Researcher: The binder covers a surface of strands, loops and adjoining helices on the beta subunit of a bacterial Fe-S hydro-lyase of the tartrate/fumarate subfamily.

The target sequence is: MHEAVRHLRLPLESREVAMGLKPFERILLDGTLYVARDQAHKRFVSILSSGGQLPIPLKGSFIYYMGPSPAPVGRVIGSCGPTTSARMDPFTPLLLEHGLSGMVGKGPRSREVHDALVRHGGLYLQAYGGCGALYASRVISSTVVACEDLGPEAVFRLEVRDFPVVVAITPEGGSVFGG

The starting design, a 63-residue minibinder, is: MTEEERKVMRQLMKALREFLREHFKNKSPEMTEEEIEKRVEEIVKEQIQDYKIELEAVRRSEQ

Predicted complex (target, then binder):
Amino acid sequence: MHEAVRHLRLPLESREVAMGLKPFERILLDGTLYVARDQAHKRFVSILSSGGQLPIPLKGSFIYYMGPSPAPVGRVIGSCGPTTSARMDPFTPLLLEHGLSGMVGKGPRSREVHDALVRHGGLYLQAYGGCGALYASRVISSTVVACEDLGPEAVFRLEVRDFPVVVAITPEGGSVFGG
Amino acid sequence: MTEEERKVMRQLMKALREFLREHFKNKSPEMTEEEIEKRVEEIVKEQIQDYKIELEAVRRSEQ
């Protein structure tokens, strides 16, 4: 008997779409996935703290914590392995407060991030380092949409299909990391 | 690592194995089942070390 893997279309149409997912559940992402890492997140927090508007939509959106390597000839994108999610912990509660629906990264999150996910109804999905070639094969297109001066740490908009992740922390407070 | 952390790691690696098996079956149809399993376990071994590093990073940030 074949077990079907759930697909999650991004951007989310509503918060209810992320409800009822279980820790450790395998998910395939389809649609729009934004990319930002350390330097871009610092800018996002600076913009929000000054009352400005971000260069990406937050509601329904997921941010993948990644900085791709240069694309090889004939490829859409280079290696797409995640960076350590804990480095984004200081910025994450504010983004969730302003409507970010979720994020993709690797490794555990702080208690503060866990609580913010529950408080604001966000979803944290686990990706795996060292699987950058796998992830790159699931990217249909890649566009720089902000912070072009940051080069590889620019903000990207990806279109993905069958992008494999695992549910790590749910809006209901379920967590692969305990608690 | 605590016993609970080890259980989490095993479940995350189980999910990763399933993704990698499907990936190699689709992308590399010339690979035998034995070759796929060897490649999968090489990648999983690296991910186990990566997971340990991520746990330490969270613990240090909470100090």

How do they meet?

Modeller: Every structure and binding outcome here is computed, not measured. The binder's first helix lies across a largely hydrophobic target patch that includes Phe24, Tyr128, Pro164 and Val165, with Arg26 alongside. Its second helix follows target loops around Thr84, Lys106, Pro108 and Gly129.

Researcher: Is the variant with L12E and E54M a poorer binder than the starting design?

Modeller: Yes, it is predicted to be far poorer. Originally, Leu12 in the first helix touches target Phe24, while Glu54 in the second hydrogen-bonds to target Thr84 and forms a salt bridge with Lys106. The variant cannot be placed reliably on the target, so its contacts are unknown, and either mutation could be responsible.

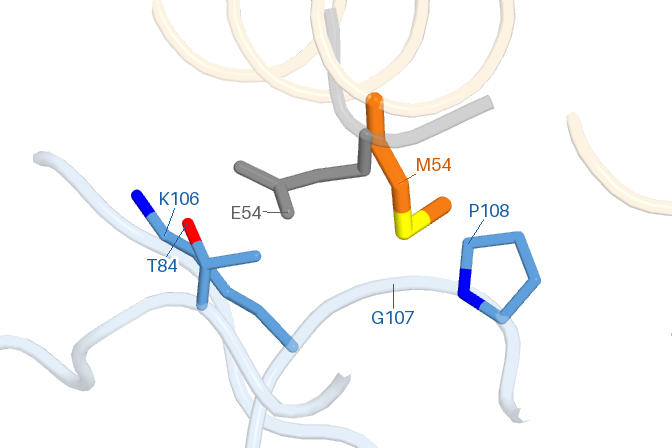
E54M is shown with the variant laid onto the earlier pose, the old side chain gray, the new one orange, and target Thr84, Lys106, Gly107 and Pro108 blue. In every panel, a dashed line is a polar contact in that particular model; a bond that most other predictions lack is treated as absent in the text.

Researcher: Do F19E and Y51I make this a better binder?

Modeller: No, a much worse one in the predictions. The first helix's Phe19 normally rests against target Arg26, Pro164 and Val165, whereas the second helix's Tyr51 only grazes target Phe177. No dependable binding arrangement emerges. A charge on that hydrophobic patch is a plausible cause, though the mutations are not separated.

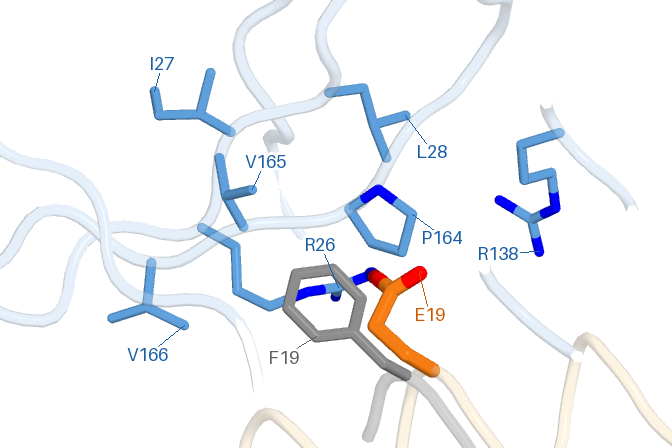
F19E is shown with target residues including Arg26, Pro164, Val165 and Val166.

Researcher: Following L12E alone, how does the binder compare with the starting design?

Modeller: It is predicted to bind far worse. Binder Leu12 touches target Phe24 and makes a backbone hydrogen bond to Tyr128; with glutamate, the binder's whole placement becomes uncertain. This mutation is enough by itself, probably because burying a carboxylate among aromatic rings strips away its water without compensation.

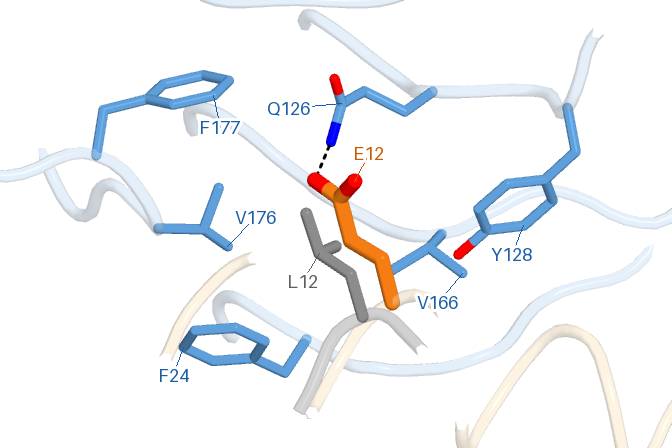
L12E is shown with target residues including Phe24, Gln126 and Tyr128.

Researcher: Would you expect E54N to destabilise the complex?

Modeller: No, predicted stability stays about the same. The shorter, neutral asparagine keeps the hydrogen bond to target Thr84 but gives up the Lys106 salt bridge and nearby packing. Binder Phe19 also picks up target Leu28. The salt bridge seems dispensable in this design, but with no gain, glutamate stays.

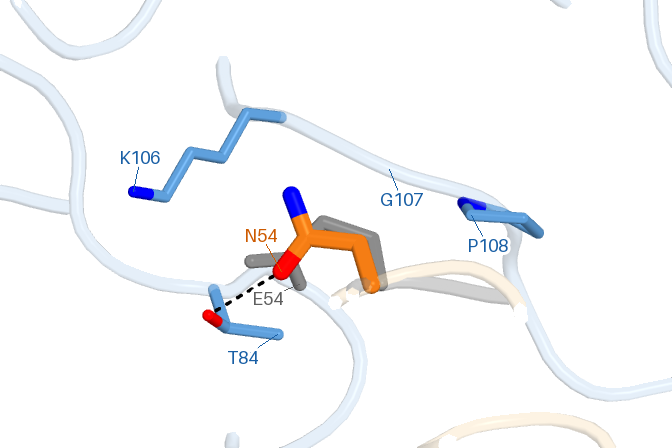
E54N is shown with target Thr84, Lys106, Gly107 and Pro108.

Researcher: Does M9L improve binding?

Modeller: No, it is predicted to be roughly neutral. Neither side chain at this first-helix position makes lasting contact with the target, which may explain the tolerance. Other contacts shift, with binder Met13 reaching target Tyr128 and binder Glu18 losing its salt bridge to target Arg26. The starting design remains the best so far.

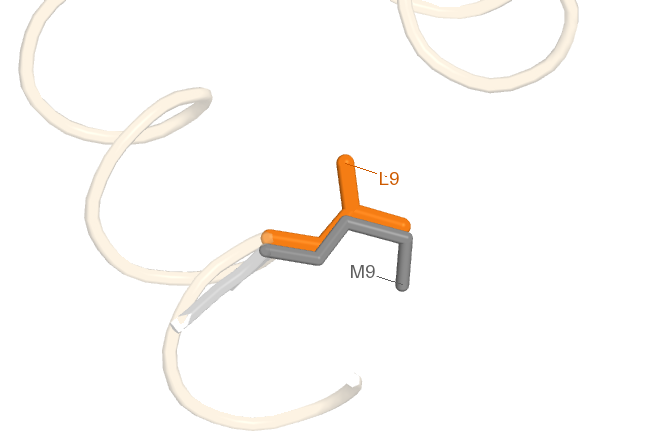
M9L is shown with no target residue close enough to be drawn.

Researcher: Is the Q11L variant a poorer binder than the best design so far?

Modeller: No, it is predicted to be far better, and Q11L is carried forward. Both side chains reach from the first helix to target Phe24, but leucine presumably suits the ring better than a polar amide does. Despite a few lost contacts elsewhere, binder Phe19 adds target Tyr128 and Val166, and binder Leu20 reaches target Cys131.

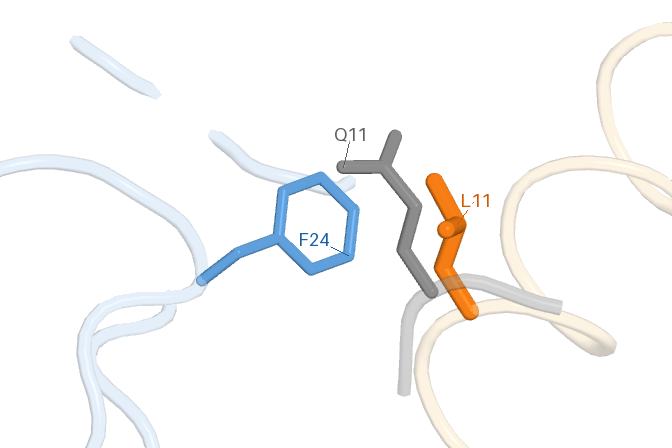
Q11L is shown with target Phe24.

Researcher: Do V58I and E62H make this Leu11 design a better binder?

Modeller: No, a worse one, as modelled. Near the second helix's end, Val58 nestles against target Ala86, Pro108, Arg109 and Ser110; the larger isoleucine keeps only Pro108. Binder Glu62 touches target Ser110 and hydrogen-bonds to the Arg111 backbone, whereas histidine holds no lasting contact. Either loss could loosen this end.

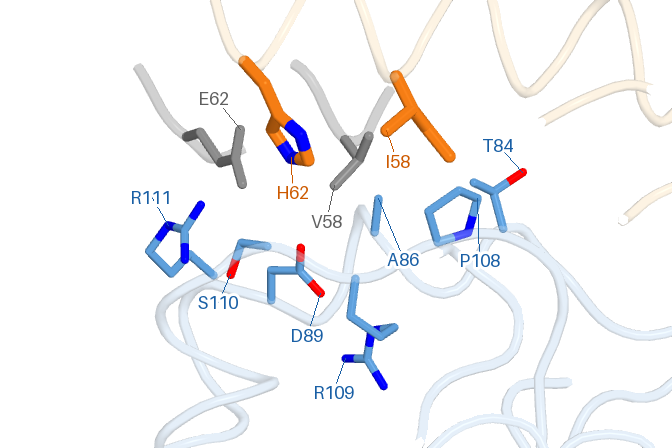
V58I and E62H are shown with target residues including Ala86, Pro108, Arg109, Ser110 and Arg111.

Researcher: Following D50G and V58N, how does binding compare with the best design so far?

Modeller: It is predicted to be worse. Glycine removes the salt bridge between binder Asp50 and target Lys106, and may make the second helix less stable. Polar Asn58 merely brushes target Thr84 and Pro108, losing valine's broader packing. Each mutation's share is unknown.

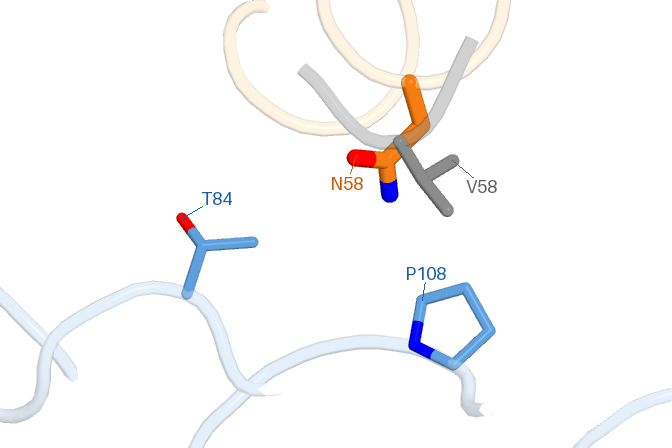
V58N is shown with target Thr84 and Pro108, the old binder laid onto the new pose.

Researcher: Would you expect E18L and E54D to destabilise the complex?

Modeller: Yes, the predicted complex is less stable. In the first helix, Leu18 touches target Arg26 but cannot replace glutamate's salt bridge. Binder Asp54 gains a hydrogen bond to target Thr84 and a salt bridge to Lys106, yet no longer reaches Gly107. Binder Phe19 and Leu20 also lose contacts, so the new polar bonds apparently fail to cover the combined cost.

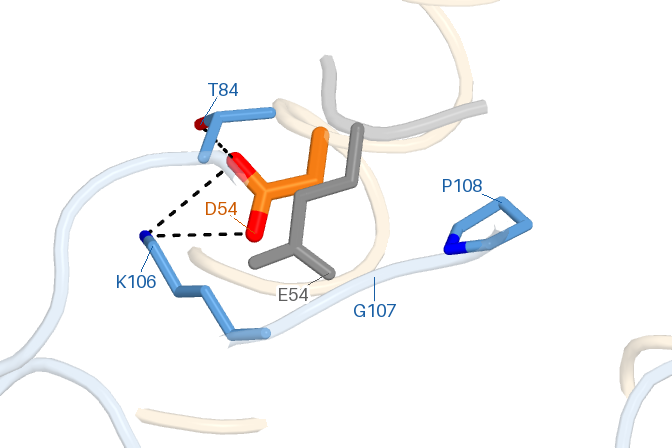
E54D is shown with target Thr84, Lys106, Gly107 and Pro108.

Researcher: Does E54Q improve binding?

Modeller: No, it makes predicted binding worse. In the Leu11 design, binder Glu54 lies against target Thr84, Lys106 and Gly107 without a salt bridge. Glutamine, similar in size but neutral, loses Thr84 and adds a hydrogen bond to the Gly107 backbone. That exchange does not clearly explain the decline.

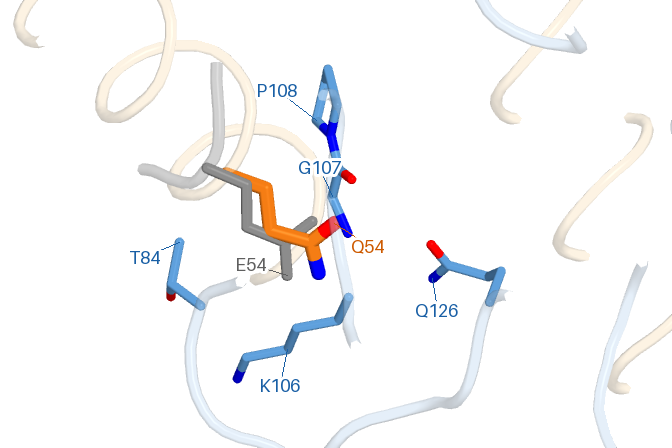
E54Q is shown with target residues including Thr84, Lys106 and Gly107.

Researcher: Is the E62Q variant a poorer binder than the best design so far?

Modeller: Yes, a poorer one by prediction. Binder Gln62 only skims target Arg109 and Ser110, and the hydrogen bond to the Arg111 backbone disappears. Binder Val58 also loses target Arg109. A carboxylate generally accepts hydrogen bonds more strongly than an amide, which may be why glutamate suits this spot.

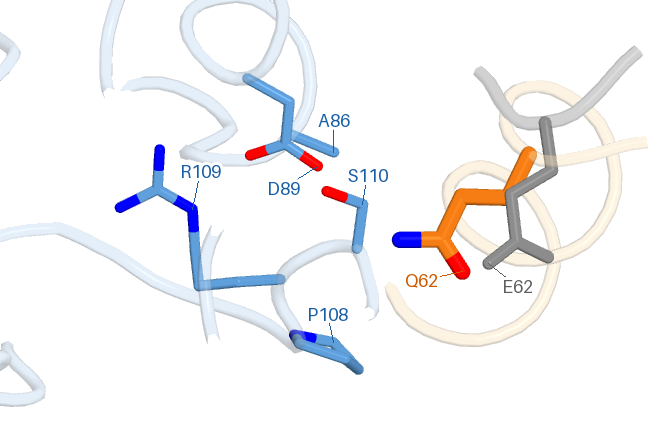
E62Q is shown with target residues including Arg109 and Ser110, the old binder laid onto the new pose.

Researcher: Do L11I and F19A make this a better binder?

Modeller: No, the predictions make it a far worse one. Binder Ile11 still meets target Phe24. Ala19, however, keeps only target Tyr128, giving up the ring's contacts with Arg26, Pro164, Val165 and Val166, and binder Leu12 loses its backbone hydrogen bond. The vacated space is the likelier cause, although isoleucine's different branching may contribute.

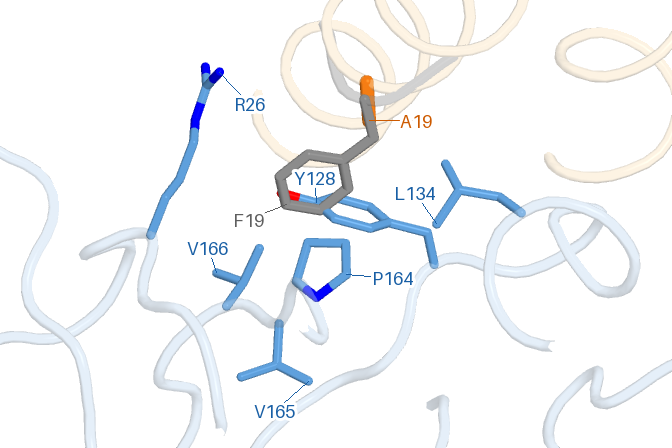
F19A is shown with target residues including Arg26, Tyr128, Pro164 and Val166.

Researcher: Following F19W and Y51W, how does the binder compare with the best design so far?

Modeller: It is expected to bind far worse. Binder Trp19 meets the same target residues as phenylalanine, and binder Trp51 now leans on target Phe177. Meanwhile, binder Val8 trades target Phe177 for Phe24, and binder Glu54 loses target Lys106 and Gly107. The bulkier rings may shift the helices, but neither can be blamed alone.

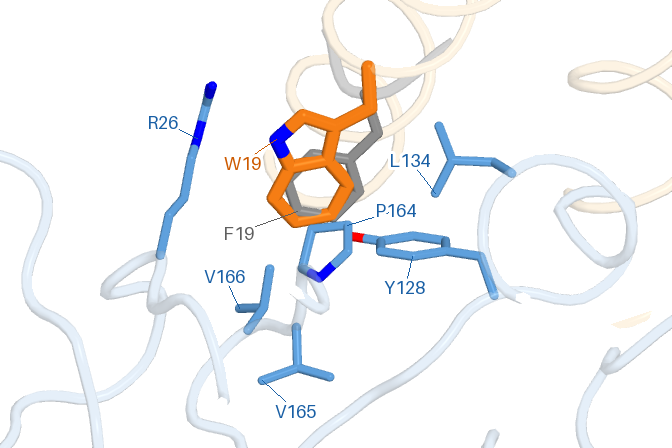
F19W is shown with target residues including Arg26, Tyr128, Pro164 and Val166.

Researcher: Would you expect Q47L to destabilise the complex?

Modeller: Yes, the predicted destabilisation is large. Gln47 in the second helix sits against target Gly129, and in the starting design hydrogen-bonds to its backbone. Leucine touches both Gly129 and Gly130, but binder Phe19, Leu20 and Ile43 lose target Val166, Cys131 and Gly130, respectively. The exposed backbone of this glycine-rich loop probably prefers a polar neighbour.

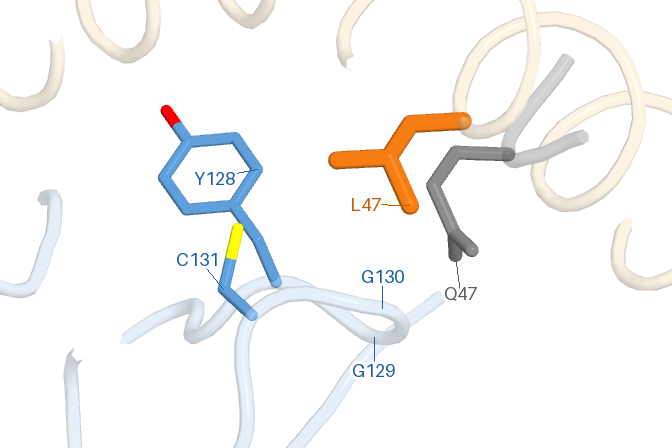
Q47L is shown with target Tyr128, Gly129, Gly130 and Cys131.

Researcher: Do A15F and E54Q together improve binding?

Modeller: Yes, predicted binding improves, and both are carried forward. Ala15 in the first helix hardly reaches target Tyr128 and Val166; phenylalanine settles against both, plus Phe24 and Arg26. Binder Gln54 keeps glutamate's contacts. Since E54Q alone is unfavourable in the same design, the gain probably comes from Phe15 filling spare room on the hydrophobic patch.

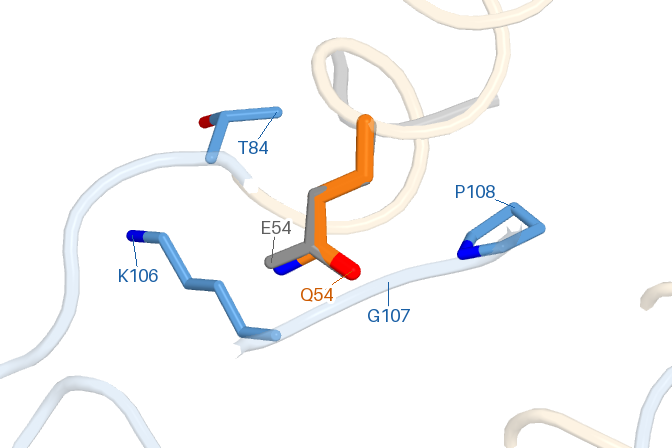
E54Q is shown with target Thr84, Lys106, Gly107 and Pro108.

Researcher: Is the variant with F15N and E62R a poorer binder than this Phe15 design?

Modeller: Yes, it is predicted to be far poorer. Binder Asn15 hydrogen-bonds to the target Phe24 backbone and still touches Arg26 and Val166, but loses packing with Phe24 and Tyr128. Binder Arg62 bonds to the backbone of target Arg109 instead of Arg111, while binder Val58 loses target Ala86 and Arg109. Lost aromatic packing and the charge reversal could both matter.

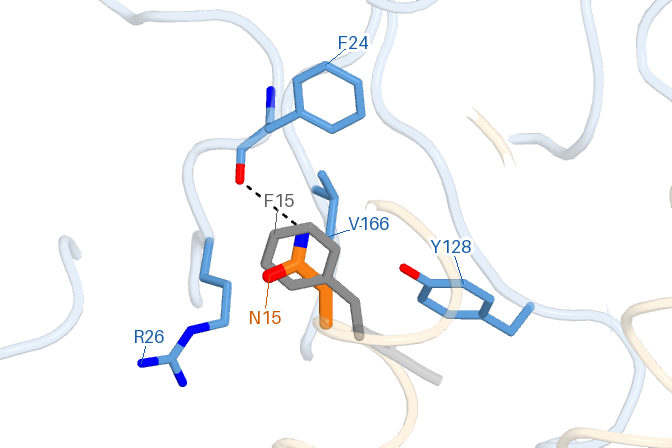
F15N is shown with target Phe24, Arg26, Tyr128 and Val166.

Researcher: Which design comes out best overall?

Modeller: The one carrying Q11L, A15F and E54Q. It is predicted to bind far better than the start, with a confidently modelled interface.

Its sequence is: MTEEERKVMRLLMKFLREFLREHFKNKSPEMTEEEIEKRVEEIVKEQIQDYKIQLEAVRRSEQ

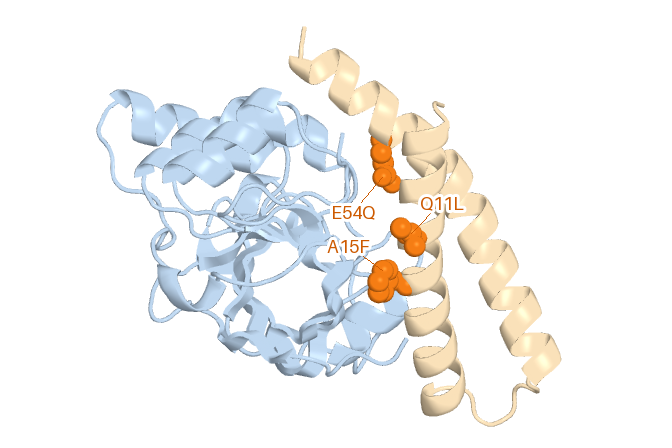
The whole final complex is shown with the target pale blue, the binder pale orange, and the side chains changed by Q11L, A15F and E54Q as orange spheres.

Researcher: What does this target want from a binder?

Modeller: Above all, the predictions favour a continuous hydrophobic face on the first helix. Binder Leu11 and Leu12 cover target Phe24, while binder Phe15 and Phe19 spread over target Arg26, Tyr128 and Val166. The evidence is most direct for the leucines, since the phenylalanines change only alongside other mutations.

On the second helix, they favour polar Gln47 beside the target's glycine loop, compact Val58 against target Pro108, and Glu62 at the target's Arg111 backbone. Binder Glu18 and Asp50 keep salt bridges to target Arg26 and Lys106, though their separate value is unresolved. Binder position 54 accommodates glutamate or an amide depending on context, with no sign that glutamine is itself an improvement.

The predictions argue against glutamate at binder position 12, leucine at 47 and removing the acid at 62. Paired mutations also caution against a small polar residue at 15, isoleucine or asparagine at 58, and shrinking, enlarging or charging the side chain at 19.